# Edits to a nanobody modelled against a TPR_REGION domain-containing protein

The target was a TPR_REGION domain-containing protein from Ecdysozoa.

Target sequence: MEERHGRRTKSVDALKKCEHNADVLLAVAKLFWTERKIRKAREWFQRTVKIDPDFGDAWAFFYKFELLHGSQEEQDLVKKKCLQAEPRHGELWQQVSKDVENWRKRTDEILIELAEKLEIPR

Starting nanobody, numbered sequentially rather than by an antibody scheme: EVQLVESGGGVVQPGGSLRLSCAASGSSFSTAAMAWYRQAPGKQRELVALIFSSGSTDSADSVKGRFTISRVNAKDTVYLQMNSLRPEDTALYYCYMLIARRGVTYTYWGQGTLVTVSS

Predicted starting complex, target first:
Amino acid sequence: MEERHGRRTKSVDALKKCEHNADVLLAVAKLFWTERKIRKAREWFQRTVKIDPDFGDAWAFFYKFELLHGSQEEQDLVKKKCLQAEPRHGELWQQVSKDVENWRKRTDEILIELAEKLEIPR
Amino acid sequence: EVQLVESGGGVVQPGGSLRLSCAASGSSFSTAAMAWYRQAPGKQRELVALIFSSGSTDSADSVKGRFTISRVNAKDTVYLQMNSLRPEDTALYYCYMLIARRGVTYTYWGQGTLVTVSS
């Protein structure tokens, strides 16, 4: 029997937020992208980075997506919001940012480099 | 290890209804995104409907208003209620589970259940 405790709402809410986590949302955005559902893919990329603005991999996929499918305004907006968020996490993001430890890379440099390396989901 | 078992497929006339079920075994159902895909002969597999652990859903335009995805976490089961079925809905329907944690995603597919809509 599954029960929810009113007194444990903070820890239950934290678990639910982690379980709605950005990795799942990013994977869903990429699925819509492979289905060529551009509008839906954009909506899910937007939701992903809104829920976890610290997720660098999501920003990079979103930026790549808009470079290929978005207007200049949409491309610039994703880049601007990524710079404001200053993401620190993501396996792929950290692979690029580790090269920065000896030479400082700005967030936009990391974003552009990673977006160029990413493969379009097929 | 996660396993997905679909059931509920069959042969129906146009305008009919079916309810597909997918029972998941293993942990993590309550945190997973669940979906139904379908593949008609000679066509690419396509997403039909998706449901997040939050209960939020999304459906393909071709089935919107006719198909409803739902889940019951206590039973580790996702459902697809298919109404107003059309011949073009004929396909093998697959259950899909997506689990993600800390940059790693895991995907699982069921074996599929056949839906045939014919006059």

All structures and binding changes were computed by a prediction model, and none was measured.

## Tyr96Asn

Tyr96Asn was predicted to render the binder less potent than the starting design, which remained the incumbent. Tyr96, in CDR3, had packed against target Leu31. The candidate could not be placed reliably, but a short amide would probably cover that leucine poorly.

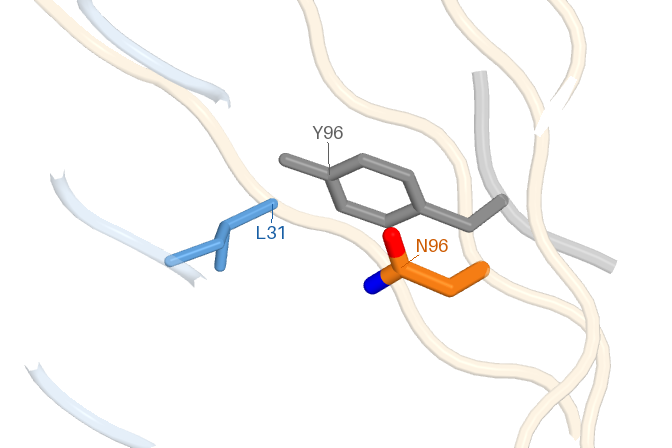
Tyr96Asn beside target Leu31, with the old side chain gray, the new one orange and target residues blue. Only one of the repeated predictions is pictured each time, with dashes for its possible hydrogen bonds; the text counts only contacts that most of the models share.

## Leu98Ile/Ala100Ser

Scoring Leu98Ile/Ala100Ser suggested poorer binding, and the pair was dropped. In CDR3, Leu98 had rested on target Val24 and Ala27, and Ala100 on target Asp23 and Val24. The new pose was uncertain, and the effects of altered branching and an added hydroxyl could not be separated.

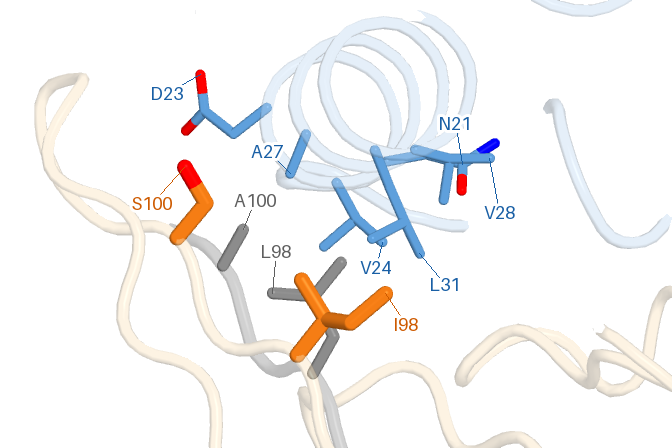
Leu98Ile/Ala100Ser with target Asp23, Val24, Ala27 and Val28.

## Tyr96Thr

Tyr96Thr, placed in the incumbent, shifted predicted binding unfavorably and was not kept. No dependable pose emerged. Like asparagine, threonine is small and polar, suggesting that target Leu31 needed the ring's reach and nonpolar surface.

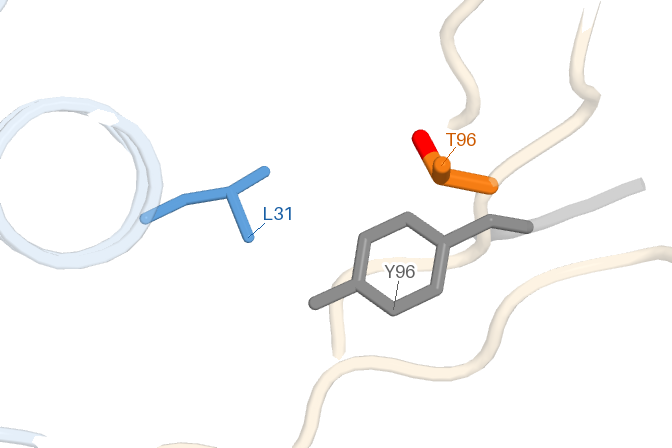
Tyr96Thr beside target Leu31.

## Leu50Gly

Leu50Gly in CDR2 disfavored modelled binding and was discarded. Leu50 had packed against target Val28. The candidate's placement was unresolved, but removing the side chain plausibly left a gap over this hydrophobic helix face.

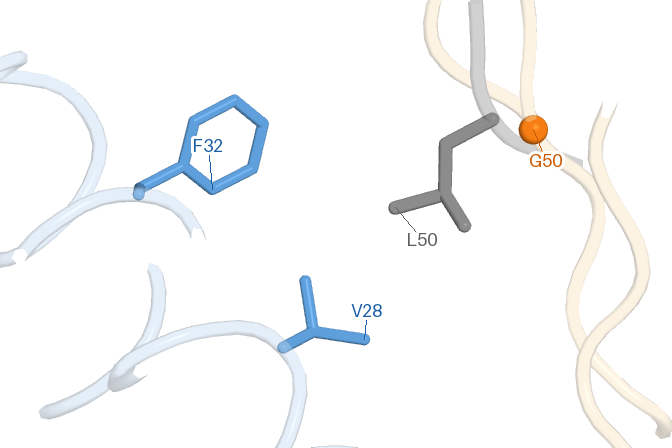
Leu50Gly with target Val28 and Phe32.

## Ser53Tyr

Ser53Tyr was predicted to make the binder more potent, and this candidate became the incumbent. Neither residue at this CDR2 position held a steady contact with the target. The pose shifted, but the contacts did not explain the gain.

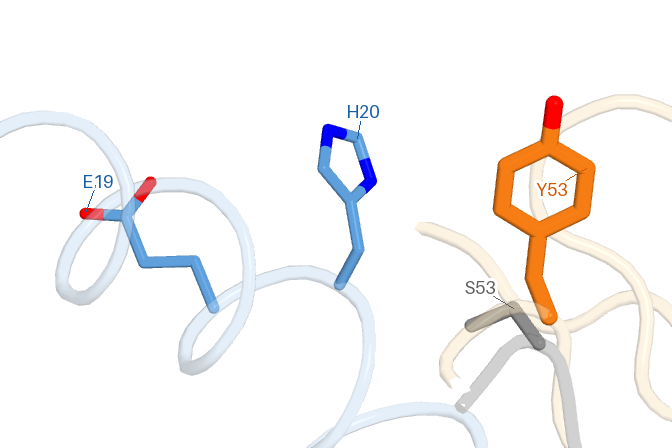
Ser53Tyr with target Glu19 and His20.

## Ile99Thr/Val104Ile

Scoring Ile99Thr/Val104Ile suggested better binding, and both edits were carried forward. Neither CDR3 position touched the target consistently before or after, but binder Leu98 gained packing against target Val28. The pair may have acted indirectly by adjusting the loop.

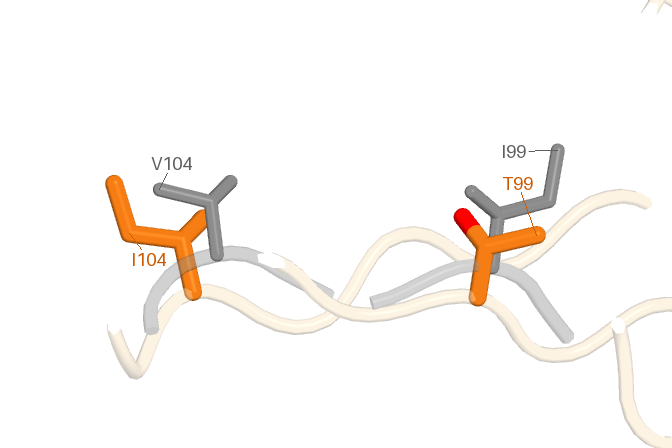
Ile99Thr/Val104Ile, with no target residue near enough to draw.

## Ala100Ser/Arg102Ser

Introducing Ala100Ser/Arg102Ser moved predicted binding unfavorably, so the incumbent stood. Ser100 hydrogen-bonded to target Asp23 but gave up alanine's packing on Asp23 and Val24. Ser102 only grazed target His20, whereas Arg102 had made a backbone hydrogen bond to Asp23. Framework Tyr37 also lost its hydrogen bond to target Glu35. The new bond apparently did not offset these losses.

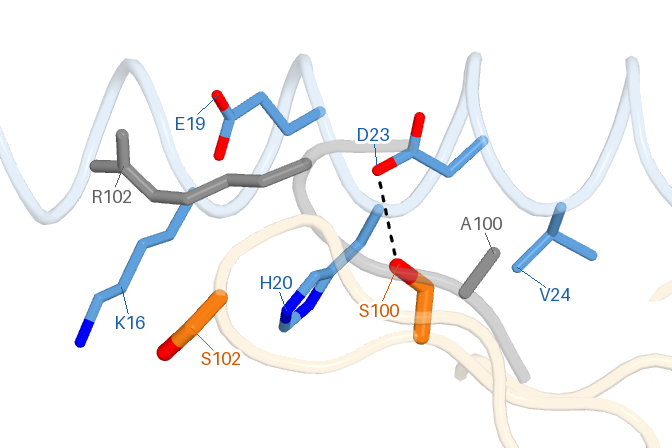
Ala100Ser/Arg102Ser with target His20, Asp23 and Val24, the old binder laid onto the new pose.

## Ala33Trp/Leu50Val/Ser59Arg

Ala33Trp/Leu50Val/Ser59Arg strongly disfavored predicted binding and was rejected. Ala33, in CDR1, had lightly touched target Val24 and Val28, Leu50 had packed on Val28, and the Ser59 backbone had hydrogen-bonded to target Lys40. No reliable complex was obtained. Crowding by tryptophan, the shorter reach of valine and a positive charge near Lys40 were all possible causes.

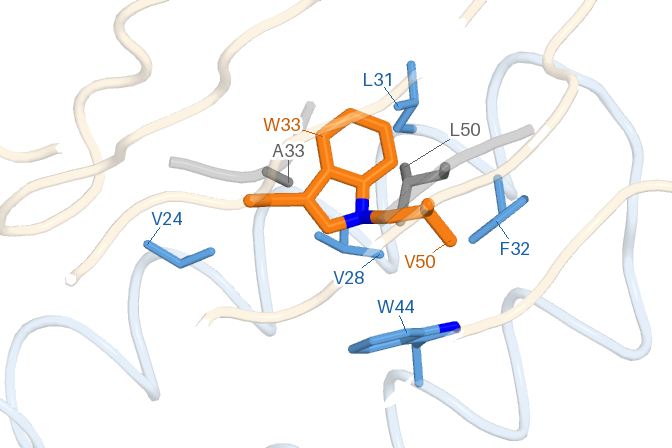
Ala33Trp and Leu50Val with target Val24, Val28, Leu31, Phe32 and Trp44.

## Ser56Leu

Ser56Leu left the binder's predicted potency about the same and was not adopted. In CDR2, serine had only brushed target Arg47, whereas leucine packed against target Trp44 and Arg47. However, binder Tyr96 lost its packing on target Leu31, and binder Leu98 on target Val28, so gains and losses may have cancelled.

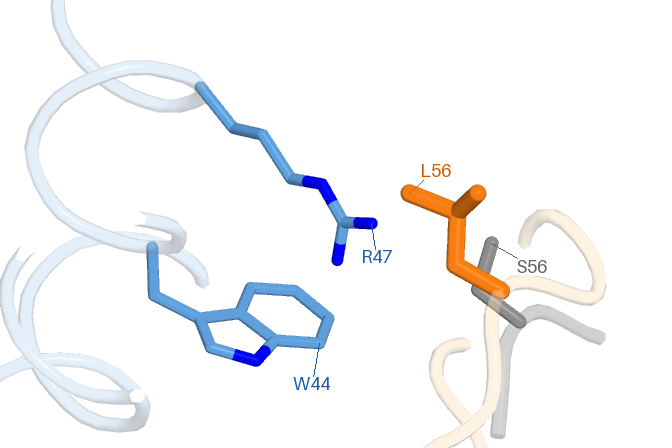
Ser56Leu with target Trp44 and Arg47.

## Phe52Thr/Asp58Gly

Scoring Phe52Thr/Asp58Gly suggested much poorer binding, and the incumbent was retained. Phe52, in CDR2, had spanned target Val24, Leu25, Val28 and Trp44, whereas threonine reached only Trp44. Asp58 had packed on target Phe32 and Lys40 and formed a salt bridge with that lysine, while glycine merely skimmed Phe32. New packing by binder Leu47 on target Glu35 and binder Ser56 on Trp44 evidently did not compensate for losing both hydrophobic coverage and a charge pair.

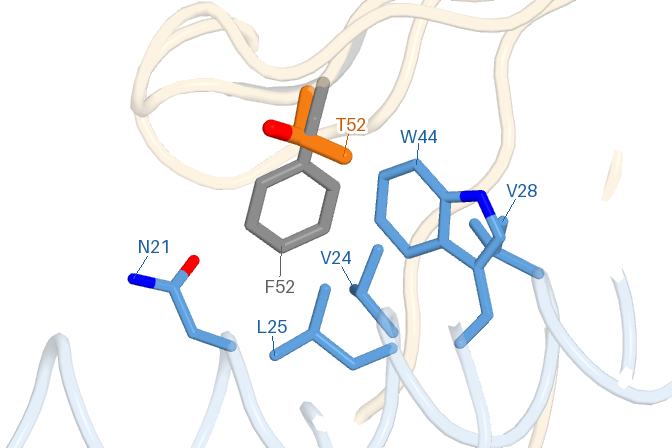
Phe52Thr with target Val24, Leu25, Val28 and Trp44.

## Phe52Leu/Tyr53Ser/Ala100Ser

Phe52Leu/Tyr53Ser/Ala100Ser shifted the incumbent's modelled binding unfavorably and was set aside. Leu52, like threonine, retained only target Trp44, suggesting that the broad aromatic ring mattered. Ser53 lost tyrosine's faint contact with target Lys17 and Asn21. Ser100 packed on and hydrogen-bonded to target Asp23 but left Val24. Binder Asp58 gained a hydrogen bond to Trp44, while the Arg102 backbone lost its bond to Asp23. No single edit could be assigned the decline.

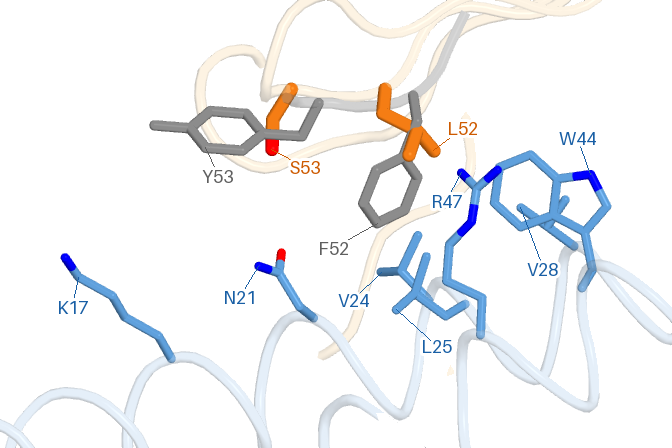
Phe52Leu and Tyr53Ser with target Lys17, Asn21, Val24, Leu25, Val28 and Trp44.

## Ala33Leu/Leu98Ile/Tyr106Ala

Ala33Leu/Leu98Ile/Tyr106Ala heavily disfavored computed binding and was not retained. Leu98 had packed against target Ala27, Val28 and Leu31, Ala33 had sat just beside target Val24 and Val28, and Tyr106 had made no lasting contact. The new pose was indeterminate. Added bulk at 33 or a changed shape at 98 may have spoiled a close fit.

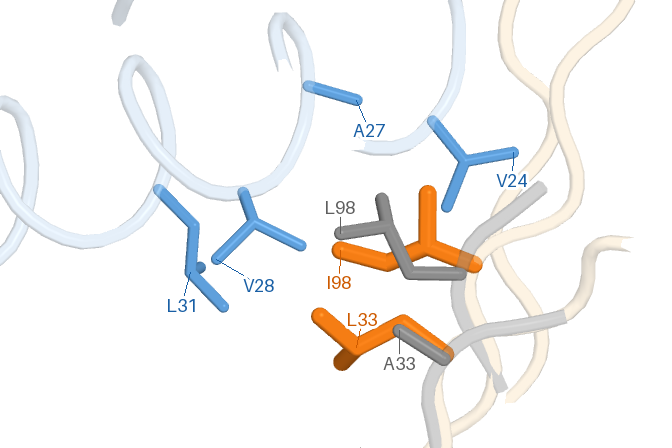
Ala33Leu and Leu98Ile with target Val24, Ala27, Val28 and Leu31, the candidate laid onto the earlier pose.

## Thr31Asn/Leu50Ile

Thr31Asn/Leu50Ile was predicted to render the binder far less potent and was discarded. Thr31, in CDR1, had packed on and hydrogen-bonded to target His20, whereas asparagine only grazed His20 and Val24. Ile50 still packed on target Val28, but neighboring contacts rearranged. Binder Leu98 moved from Val28 to Val24, and binder Asp58 lost target Phe32 while gaining a hydrogen bond to Trp44. Either the lost histidine bond or isoleucine's different branching could have contributed.

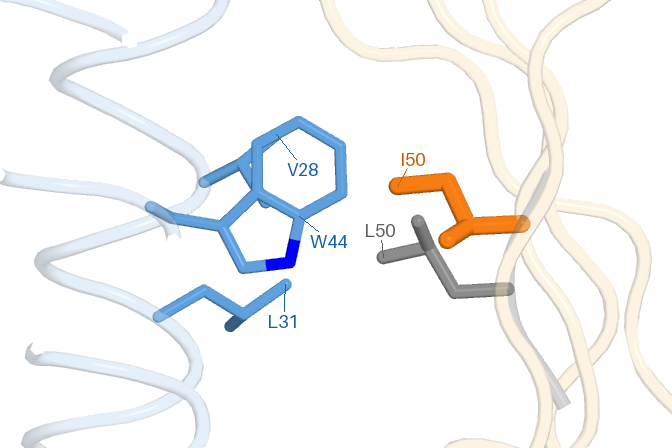
Leu50Ile with target Val28, Leu31 and Trp44.

## Tyr106Asn

Scoring Tyr106Asn suggested essentially unchanged binding, and the incumbent stayed. Neither side chain at this CDR3 position engaged the target steadily, which probably explained the tolerance.

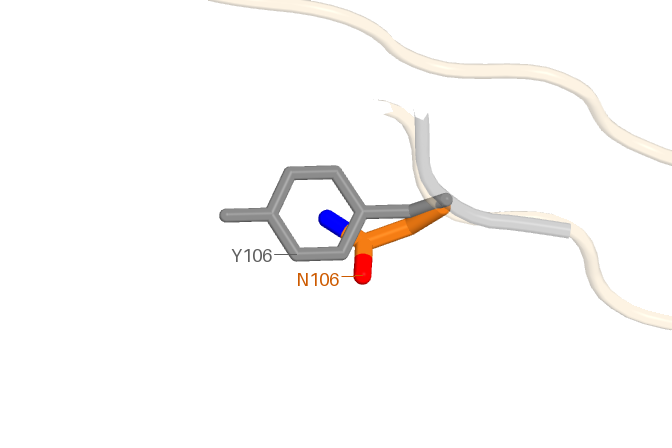
Tyr106Asn, with no target residue within drawing range.

## Ser28Ile/Tyr53Ser/Ser56Leu

Ser28Ile/Tyr53Ser/Ser56Leu shifted predicted binding favorably and gave a new incumbent. Binder position 28, in CDR1, made no steady contact before or after, and restoring Ser53 removed only light contact with target Lys17 and Asn21. Leu56 packed against target Trp44, which binder Asp58 now also packed on and hydrogen-bonded to. Binder Arg102 gained packing on target Glu91. Fuller coverage of Trp44 may have helped, but Ser56Leu alone had been neutral, so the gain belonged to the combination.

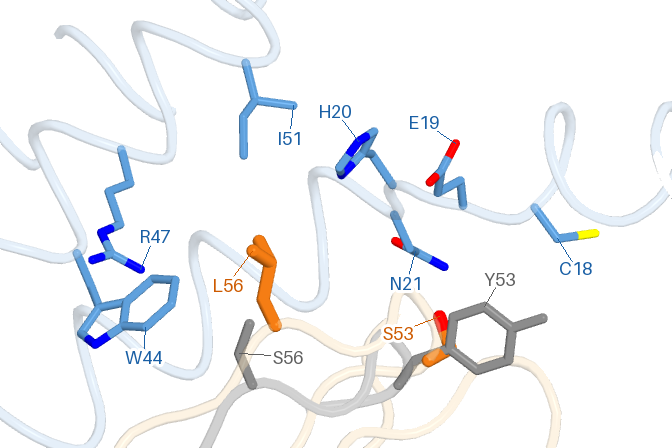
Tyr53Ser and Ser56Leu with target Asn21, Trp44, Arg47 and Ile51.

## Leu98Ala

Leu98Ala in CDR3 strongly disfavored modelled binding and was rejected. Leucine had packed on target Ala27 and Val28. The model found no convincing placement for the candidate, whose methyl group was probably too short to fill that space.

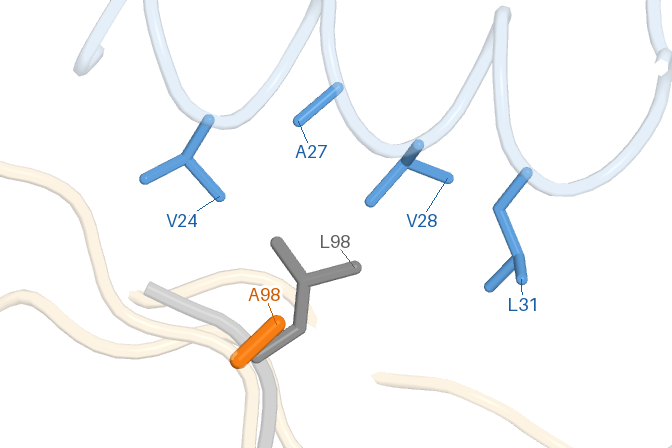
Leu98Ala with target Val24, Ala27, Val28 and Leu31, the candidate laid onto the earlier pose.

## Leu50Ile/Leu56Gln

Leu50Ile/Leu56Gln was expected to make the binder much less potent and was dropped. The leucines had packed on target Val28 and Trp44, respectively, and the new pose was unreliable. Glutamine added polarity beside Trp44, although earlier incumbents had tolerated polar serine there. Leu50Ile had now appeared in two sharply poorer candidates, making it suspect, but it was never tested alone.

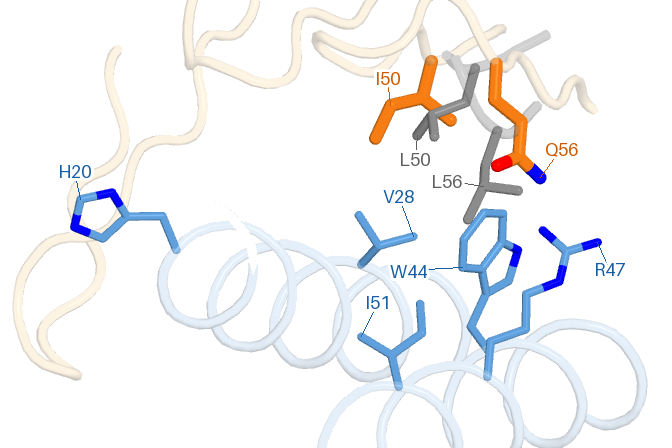
Leu50Ile/Leu56Gln with target Val28, Trp44 and Arg47.

## Tyr96Asn in the updated incumbent

Scoring Tyr96Asn in this background again suggested poorer binding, and the incumbent was kept. Asn96 made no steady contact where tyrosine had packed on target Leu31. Binder Leu50 gained packing on target Phe32, but binder Asp58 lost it, and Tyr37 lost its hydrogen bond to target Glu35. The ring thus appeared to support neighboring contacts as well as its own.

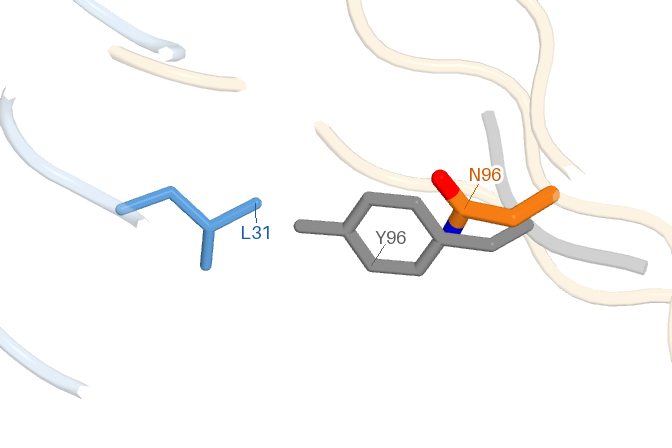
Tyr96Asn in the updated incumbent, beside target Leu31.

## Final design and target preferences

The best design carried Ser28Ile/Ser56Leu/Ile99Thr/Val104Ile, with position 53 back to serine. It was predicted to bind far better than the starting nanobody, and its interface was modelled with confidence.

Final sequence: EVQLVESGGGVVQPGGSLRLSCAASGSIFSTAAMAWYRQAPGKQRELVALIFSSGLTDSADSVKGRFTISRVNAKDTVYLQMNSLRPEDTALYYCYMLTARRGITYTYWGQGTLVTVSS

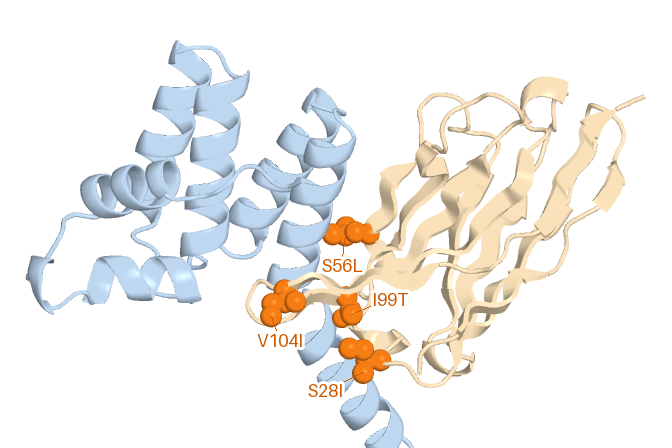
The final complex, with the target pale blue, the binder pale orange and side chains that differ from the start as orange spheres.

The predictions favored close nonpolar packing on the target's helices. Binder Phe52 supplied a broad ring across target Val24, Leu25, Val28 and Trp44, and Tyr96 supplied another against Leu31. Leucine suited binder position 50, over target Val28, and position 98, over Ala27 and Val28. Framework Leu47 covered target Phe32, and the small Ala100 fitted against Asp23 and Val24. Leu56 extended the packing on Trp44, though it was part of a predicted gain only in combination.

Polar contacts bordered this core. Binder Asp58 provided an acidic partner for target Lys40 and a hydrogen bond to Trp44, despite lying near the like-charged Glu43. The binder's Ser59 backbone also bonded to Lys40, and its Tyr37 to target Glu35.

The predictions argued against small polar residues at binder position 96 and against shortening 50 or 98. On evidence from combined edits only, they also disfavored β-branched residues at 50 or 98, bulk at 33, serine at 100, and replacing Thr31, Phe52 or Asp58. Every predicted gain left the core residues intact and came from edits around them.